Changing a nanobody against ClpS

The target is ClpS, the adapter protein of the ATP-dependent Clp protease, from a Nitrospirota bacterium.

Target sequence: MAAITLPDTSFETVGGFREDLAPLYNVVFHNDDATTMEFVVFILVSLYQHEIDSAVRLMYEVHSTGAAVVATLPLEVAELKKDQTHAAARSKRYPLTCTIEPA

The site is a helical surface where the target's Met37, Val41, Phe42, Val45, Ile52, Val56, Met59 and Tyr60 offer largely nonpolar side chains, alongside the charged Glu38, Asp53 and Arg57. The binder is a nanobody of 118 residues.

Starting sequence: QVQLQESGGGLVQAGGSLRLSCAASGSIIDSFYMGWYRQAPGKEREFVAAIFLGGFPLYADSVKGRFTISRDNAKNTVYLQMNSLKPEDTAVYYCAVVKLKDGLKIYWGQGTQVTVSS

Predicted starting complex, target first:
């Protein structure tokens, strides 16, 4: 691929994708009185790919302060993660709620 | 406060098995999870496995399928069954108890050496 190094057209090479330039959104978990702490840790590890130590810290932040940013993602991915989080929680009858806001 | 004592470490040939135990003296009723971490010389401590009060386990990717964590609440003891051991598993293995009652607090054992020879 020589086109990127040529002085011709302006275009960005993909290594980092155009997503490196895309607006990012925070996925925010909110505390509630019914979702178990271990379920929150499970979701953070399995769906958001956090290491366990990070997942536990984030879970504790949600519990102690009321909310925490658990991921920062392009809008379409953030919306997918939100929907997946809600679906997993509701399958267990948990009220866990997450929202999306600009980063 | 919680005091933790690991046992079951030792020298084993690659492909072999060991079972680690961690006995707690003191209350673990309010623990969030118990688990195992390991540290090789010159490296940072890394997570190995955890088991939550309800019995749900989590594993590091490097040990999935080879290690099994279990918990005996009546004995205040957690176990790590390590199968198909590799030289890369050589480390000091630390038991940990994580509690949320006092804020997020981690109690550590003294460690047990596991050495896997080829």
């Amino acid at each position: 691929m020589a086109a990127i190094t040529l002085p011709d057209t302006s275009f960005e090479t993909v290594g980092g994708f155009r997503e490196d330039l895309a607006p990012l959104y925070n996925v925010v978990f909110h505390n509630d009185d019914a979702t178990t702490m271990e379920f929150v840790v499970f979701i953070l590890v399995s769906l958001y790919q956090h290491e366990i130590d990070s997942a536990v810290r984030l879970m504790y932040e949600v519990h102690s302060t009321g909310a925490a940013v658990v991921a920062t993602l392009p809008l379409e991915v953030a919306e997918l993660k939100k929907d997946q989080t809600h679906a997993a929680a509701r399958s267990k009858r948990y009220p866990l709620t997450c929202t999306i806001e600009p980063a | 406060q919680v005091q933790l004592q690991e046992s079951g470490g030792g020298l084993v040939q690659a492909g072999g098995s060991l079972r680690l135990s961690c006995a707690a003296s003191g209350s673990i009723i309010d623990s969030f999870y118990m688990g195992w971490y390991r540290q090789a010389p010159g490296k940072e401590r890394e997570f190995v496995a955890a088991i939550f009060l309800g019995g749900f386990p989590l594993y590091a990717d490097s040990v999935k399928g080879r290690f099994t964590i279990s918990r005996d609440n009546a004995k205040n003891t957690v176990y790590l069954q390590m199968n198909s051991l590799k030289p890369e598993d050589t480390a000091v293995y630390y038991c940990a108890v994580v509690k949320l009652k006092d804020g997020l607090k981690i109690y550590w054992g003294q460690g047990t050496q596991v050495t896997v020879s080829s």

Numbering runs sequentially along each chain, with no antibody scheme. All structures and binding effects are computed rather than measured, so they may be mistaken. Each mutant is built on and compared with the best design so far, called the reference.

Here F52L is predicted to lower binding sharply. In the starting design, Phe52 of the binder's CDR2 rests against the target's Glu38 and Val41. With leucine there, the nanobody has no reliable placement. Leucine is still hydrophobic, so the ring's reach or flat face probably matters.

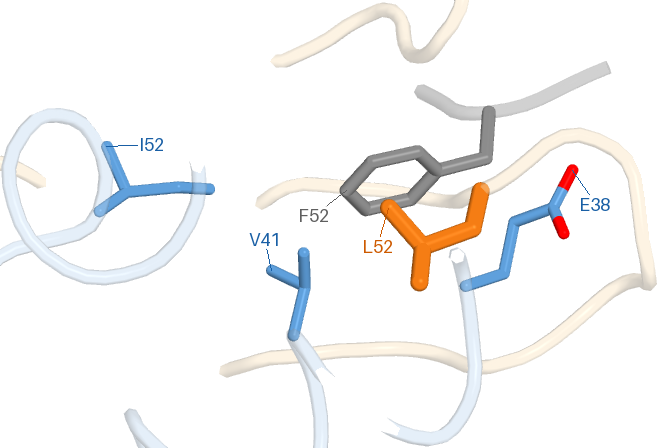
F52L near the target's Glu38, Val41 and Ile52, with the old side chain gray, the new one orange and target residues blue. In every panel, a dashed line is a polar contact in that particular model; the text counts only contacts that most of the models share.

My guess from the prediction is that F52W greatly weakens binding. Tryptophan keeps an aromatic face to offer the target's Glu38 and Val41, yet no convincing complex forms. Taken with leucine, this suggests that the space suits the particular shape of phenylalanine, which stays.

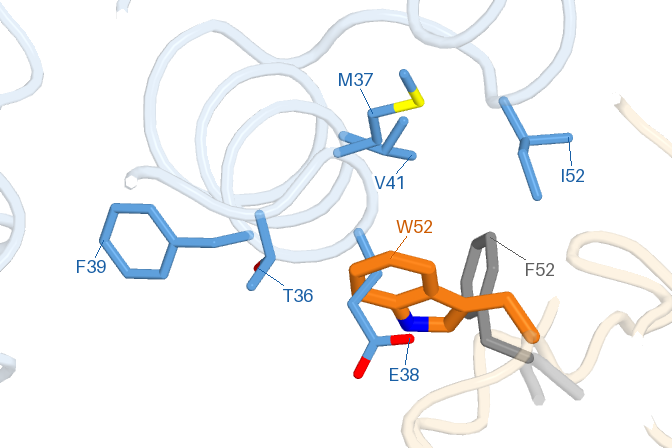
F52W laid onto the reference's pose, near target residues including Glu38, Val41 and Ile52.

Let's talk about L58M. It makes little difference to predicted binding. The binder's Leu58, in CDR2, touches the target's Ile52, whereas methionine lies against Val45. One hydrophobic contact appears to be traded for a comparable one, and the reference keeps leucine.

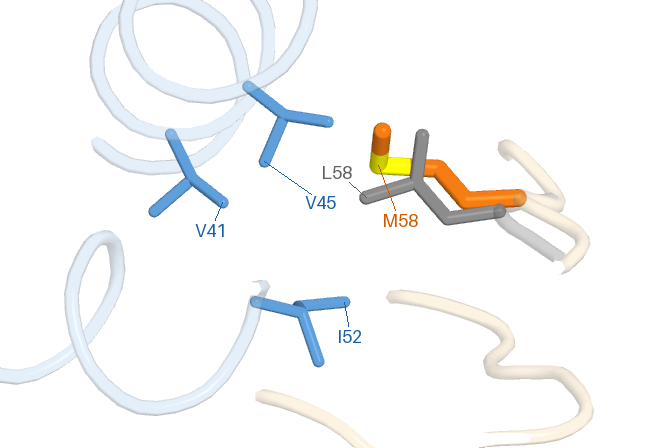
L58M with the target's Val41, Val45 and Ile52.

Here F32N+F56S+L58F lowers computed binding severely. The binder's Phe32, in CDR1, spreads across the target's Met37, Glu38, Val41, Val56 and Met59, while its Phe56, in CDR2, meets the target's Phe42. The mutant cannot be placed with confidence. Replacing two rings with small polar groups plausibly costs hydrophobic burial, but the three changes cannot be judged separately.

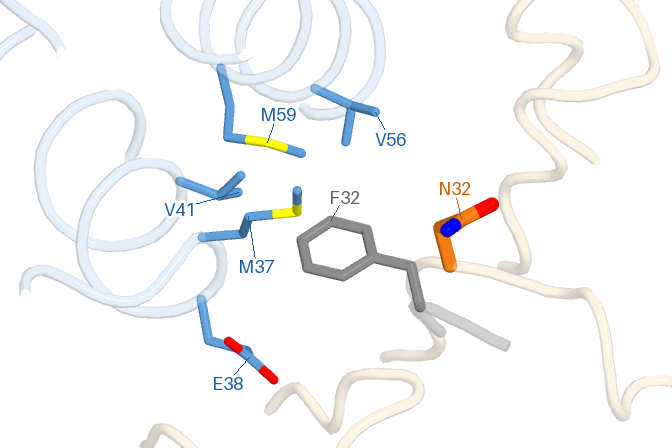
F32N with the target's Met37, Glu38, Val41, Val56 and Met59.

My guess, going by the model, is that I29D strengthens binding. Neither isoleucine nor aspartate at this CDR1 position holds a lasting contact with ClpS. Elsewhere, the binder's Leu58 picks up the target's Val45. Aspartate may suit a solvent-facing spot or shift the loop, but the contacts give no direct explanation. This mutant becomes the reference.

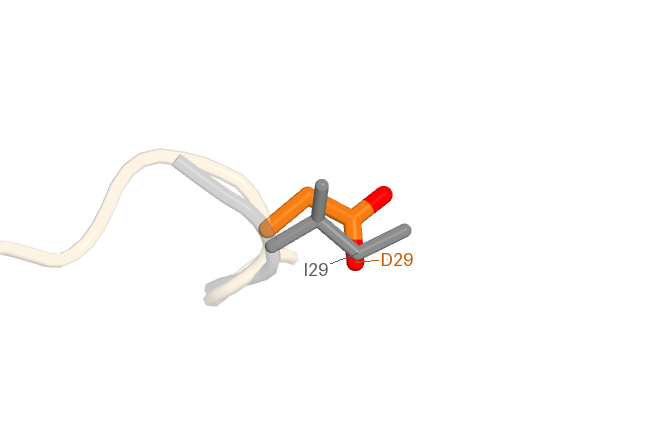
I29D, with no target residue close enough to draw.

Let's talk about F56L. It leaves predicted binding about where it was. Leucine in this CDR2 position keeps the ring's contact with the target's Phe42 and adds Glu38, and the binder's Leu58 also reaches Phe42. An aliphatic side chain seems an adequate substitute, but the change is not adopted on its own.

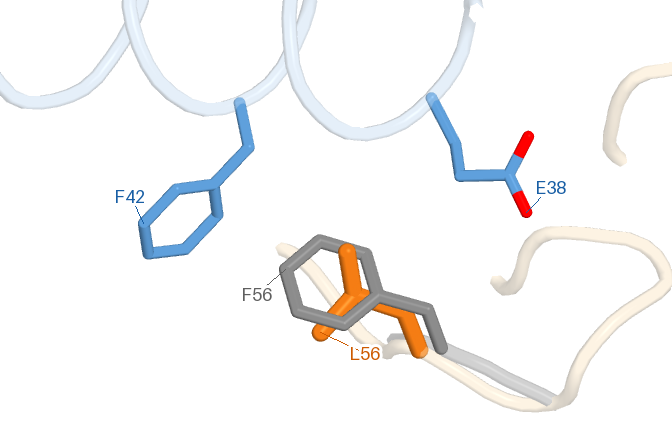
F56L beside the target's Glu38 and Phe42.

Here F32L+F56L+L100V raises predicted binding. The binder's Leu32 retains the target's Met37 and Val56 but gives up Glu38, Val41 and Met59. Its Leu56 again adds the target's Glu38 to Phe42. In CDR3, the reference's Leu100 lies against the target's Met59 and Tyr60, whereas valine meets Met37 and Tyr60. All three side chains shrink while staying hydrophobic, which may let the loops settle more comfortably on the helices. F56L alone is neutral, so the gain seems to need at least one of the others. All three join I29D in the reference.

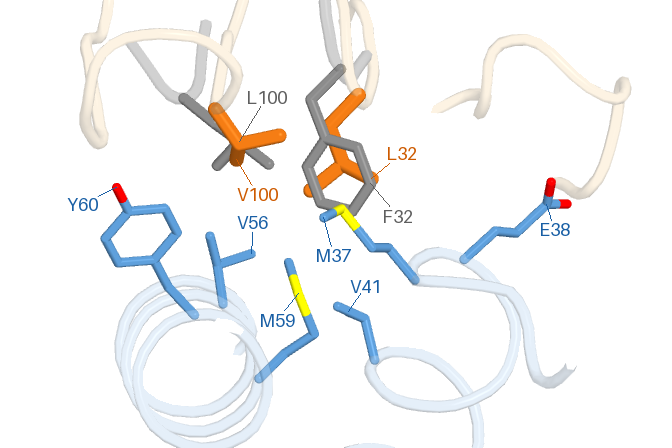
F32L and L100V among target residues including Met37, Val56, Met59 and Tyr60.

My reading of the prediction is that Y33N+G54Y+L58V weakens binding drastically. In the reference, the binder's Tyr33 in CDR1 leans on the target's Ile52, its Gly54 in CDR2 grazes Glu38, and its Leu58 meets Phe42. The mutant finds no dependable arrangement. Shortening two contacting side chains could remove packing, and a tyrosine in place of glycine could crowd the interface, but no single change can be blamed.

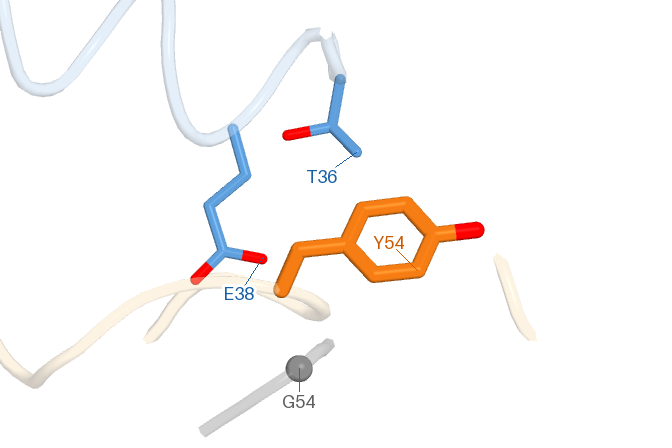
G54Y laid onto the reference's pose, near the target's Thr36 and Glu38.

Let's talk about F52L on the present reference. It hurts predicted binding. This time the complex can be inspected: the binder's Leu52 still touches the target's Glu38 but loses Val41. The binder's Tyr33 gains the target's Val56, evidently without making up the difference. This supports the idea that the ring is needed to reach the nonpolar surface at Val41.

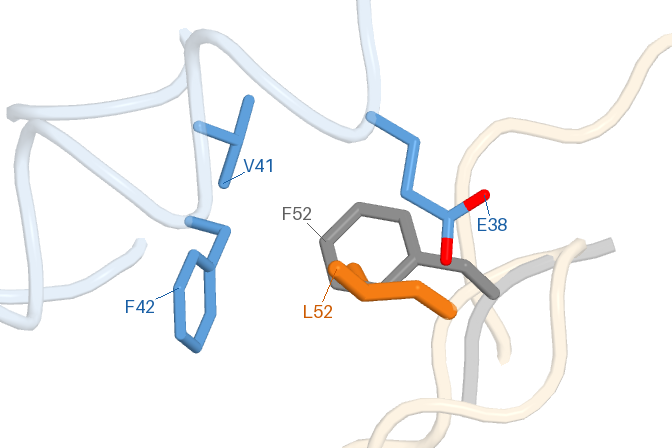
F52L with the target's Glu38, Val41 and Phe42.

Here L56F keeps modelled binding steady. Restoring the ring preserves contact with the target's Phe42 and drops Glu38. Leucine stays, but the reversal suggests that the earlier triple mutant owes its gain to F32L, L100V or the two together.

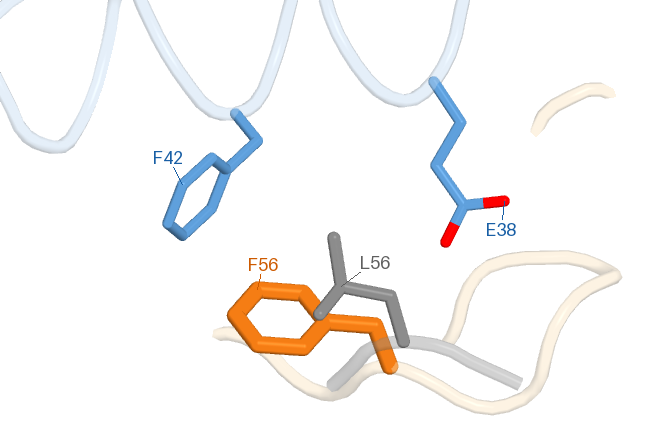
L56F beside the target's Glu38 and Phe42.

My guess from the computation is that F52Y weakens binding greatly. Tyrosine adds only a hydroxyl to the ring that sits against the target's Glu38 and Val41, yet the nanobody loses its well-defined position. There may be no room for that group, or no partner to repay the cost of burying it.

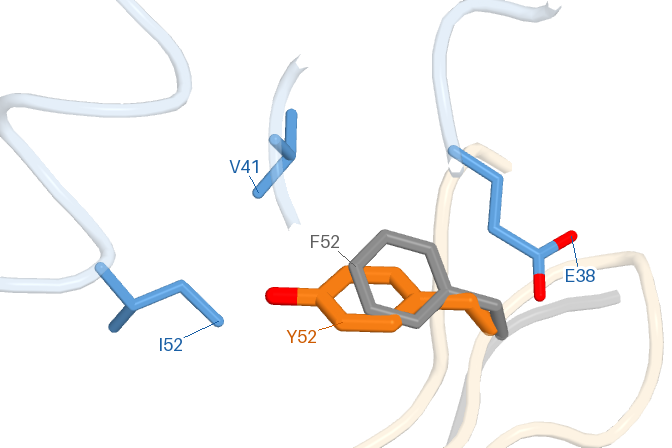
F52Y laid onto the reference's pose, with the target's Glu38, Val41 and Ile52.

Let's talk about L32P. It is expected to hurt binding badly. The binder's Leu32 covers the target's Met37 and Val56, and with proline no trustworthy complex emerges. Proline has less reach, restricts the backbone and lacks an amide hydrogen, so it may distort CDR1 as well as sacrifice packing.

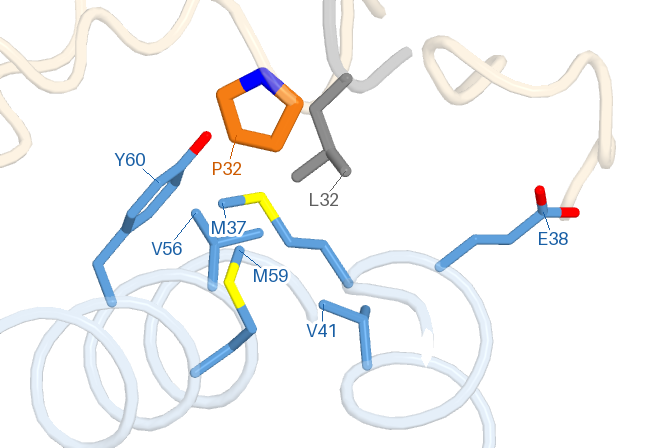
L32P among target residues including Met37, Val41 and Val56.

Here V100A leaves predicted binding about level. Alanine still meets the target's Met37 and Tyr60, and the backbone of the binder's Gly103 gains a hydrogen bond to Tyr60. Little bulk seems necessary at this point in CDR3, though with no clear gain the reference keeps valine.

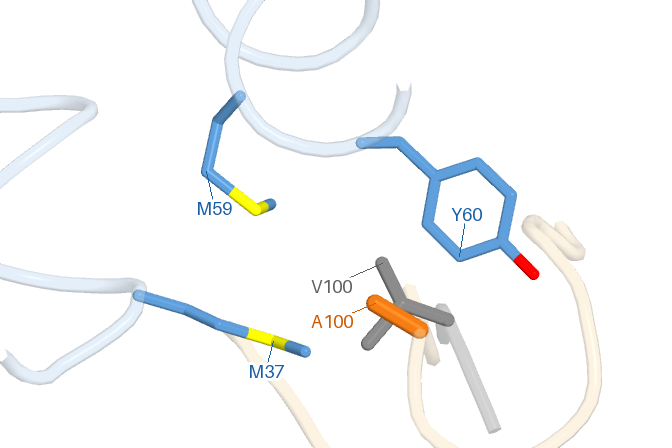
V100A with the target's Met37, Met59 and Tyr60.

My guess is that Y33A+F52Y+V98I, as modelled, weakens binding severely. Beforehand, the binder's Tyr33 contacts the target's Ile52, its Phe52 contacts Glu38 and Val41, and its Val98 in CDR3 just brushes the target's Val56. Afterward the placement is uncertain. F52Y alone produces a comparable loss, so this says little about the other two changes.

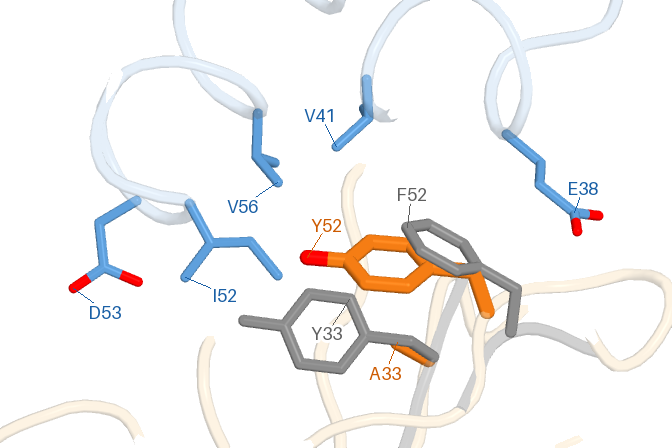
F52Y and Y33A laid onto the reference's pose, near target residues including Glu38, Val41 and Ile52.

Let's talk about L56Q. It doesn't appreciably change predicted binding. Glutamine lets go of the target's Glu38 but stays against Phe42, perhaps through its methylene groups. This binder position thus accepts aromatic, aliphatic and neutral polar side chains, all of which reach that ring. Leucine remains in the reference.

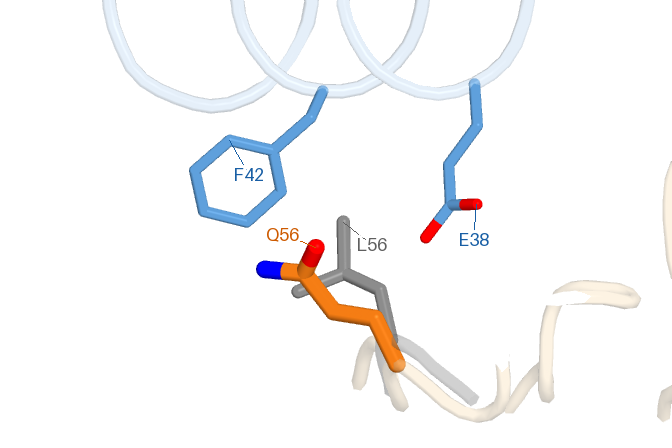
L56Q beside the target's Glu38 and Phe42.

Here G55I lowers computed binding steeply. The binder's Gly55, in CDR2, has no persistent contact with ClpS, yet the mutant cannot be positioned reliably. Lost contacts cannot explain that. Glycine may allow a backbone turn that a bulky, beta-branched residue resists.

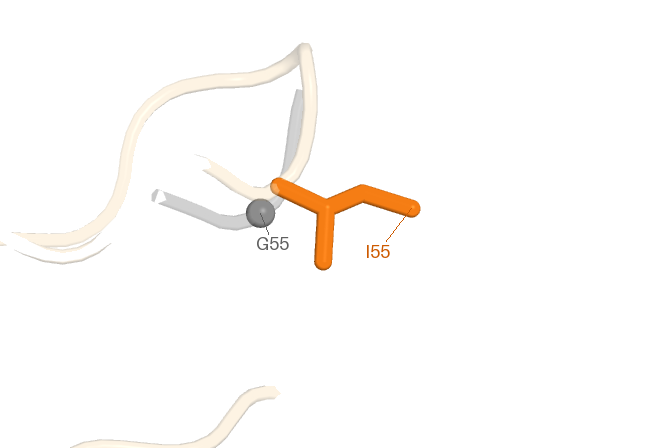
G55I, with no target residue near enough to show.

My guess from the prediction is that P57I strengthens binding greatly. Neither proline nor isoleucine at this CDR2 position touches ClpS consistently, but the binder's Phe52 now also reaches the target's Ile52. Releasing proline's backbone constraint, with a residue that favors extended strands, may let CDR2 seat that ring better. The change is carried into the reference.

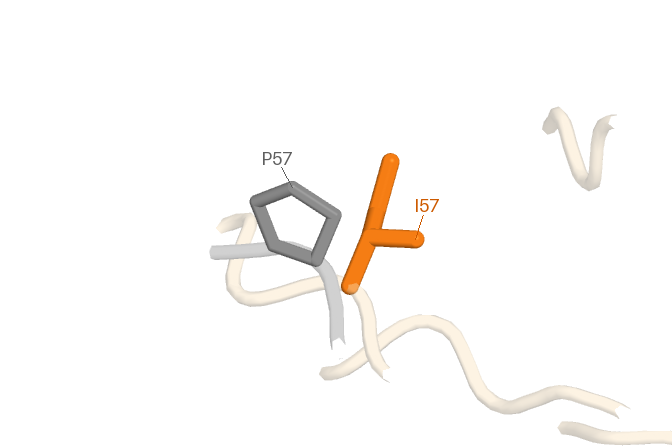
P57I, with no target residue close enough to draw.

Let's talk about G55A. It hurts modelled binding. The binder's Gly55 now skims the target's Glu38, and alanine does the same, so the contacts do not account for the loss. Since even a methyl group costs something, and isoleucine costs more on the previous reference, the loop probably needs glycine's backbone freedom.

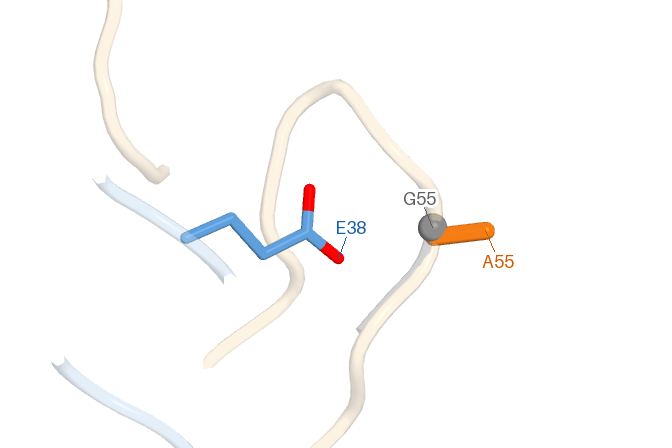
G55A next to the target's Glu38.

Here L56K+V100L+G103L is predicted to lower binding sharply. In the reference, the binder's Leu56 lies against the target's Glu38 and Phe42 and makes a backbone hydrogen bond to Glu38. Its Val100 meets the target's Met37 and Tyr60, and its Gly103 lightly touches Tyr60. The mutant yields no credible complex, although lysine might in principle pair with Glu38. Extra CDR3 bulk near Tyr60 or a charge beside Phe42 could be responsible, but neither is tested alone.

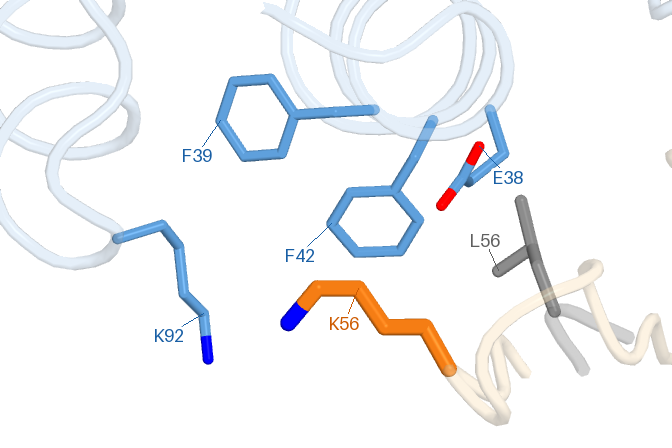
L56K with the target's Glu38, Phe39, Phe42 and Lys92.

The best design overall is I29D+F32L+F56L+P57I+L100V. It is predicted to bind far better than the starting nanobody, and its interface is modelled with confidence.

Final sequence: QVQLQESGGGLVQAGGSLRLSCAASGSIDDSLYMGWYRQAPGKEREFVAAIFLGGLILYADSVKGRFTISRDNAKNTVYLQMNSLKPEDTAVYYCAVVKVKDGLKIYWGQGTQVTVSS

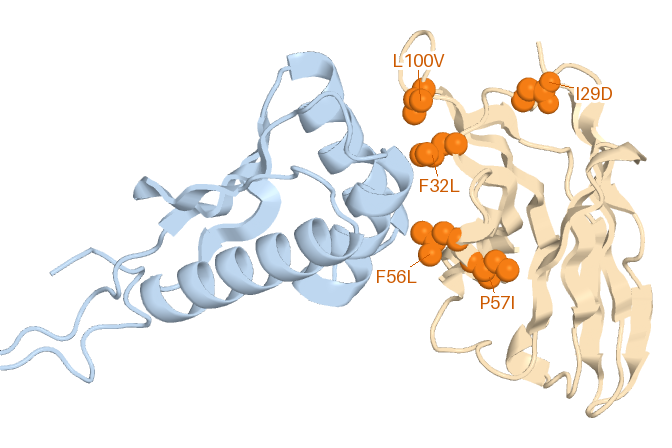
The whole final complex, with the target pale blue, the binder pale orange and side chains that differ from the start as orange spheres.

The predictions favor a binder that covers these helices with well-fitted hydrophobic side chains. The clearest preference is for phenylalanine at binder position 52, against the target's Glu38, Val41 and Ile52. Modest nonpolar residues suit positions 32 and 100: leucine at 32 on the target's Val56, and valine or alanine at 100 on Met37 and Tyr60. Binder position 56 can meet the target's Phe42 with leucine, phenylalanine or glutamine, and position 58 accepts leucine or methionine.

Around these, the binder's Tyr33 and framework Phe47 join Leu58 on the target's Ile52, while its Leu104 in CDR3 spans the target's Val56, Arg57 and Tyr60. Hydrogen bonds link framework Tyr37 to the target's Asp53, and the backbone of the binder's Gly54 and Leu56 to Glu38. The binder's Tyr33, Tyr37, Phe47, Gly54 and Leu104 are never changed alone, so the case for keeping them rests mainly on their modelled contacts.

Binder positions with little or no contact matter too, and the predictions favor aspartate at 29, glycine at 55 and isoleucine over proline at 57. They argue against leucine, tryptophan or tyrosine at 52, proline at 32, alanine or isoleucine at 55, and combinations that swap contacting aromatic residues for small polar ones.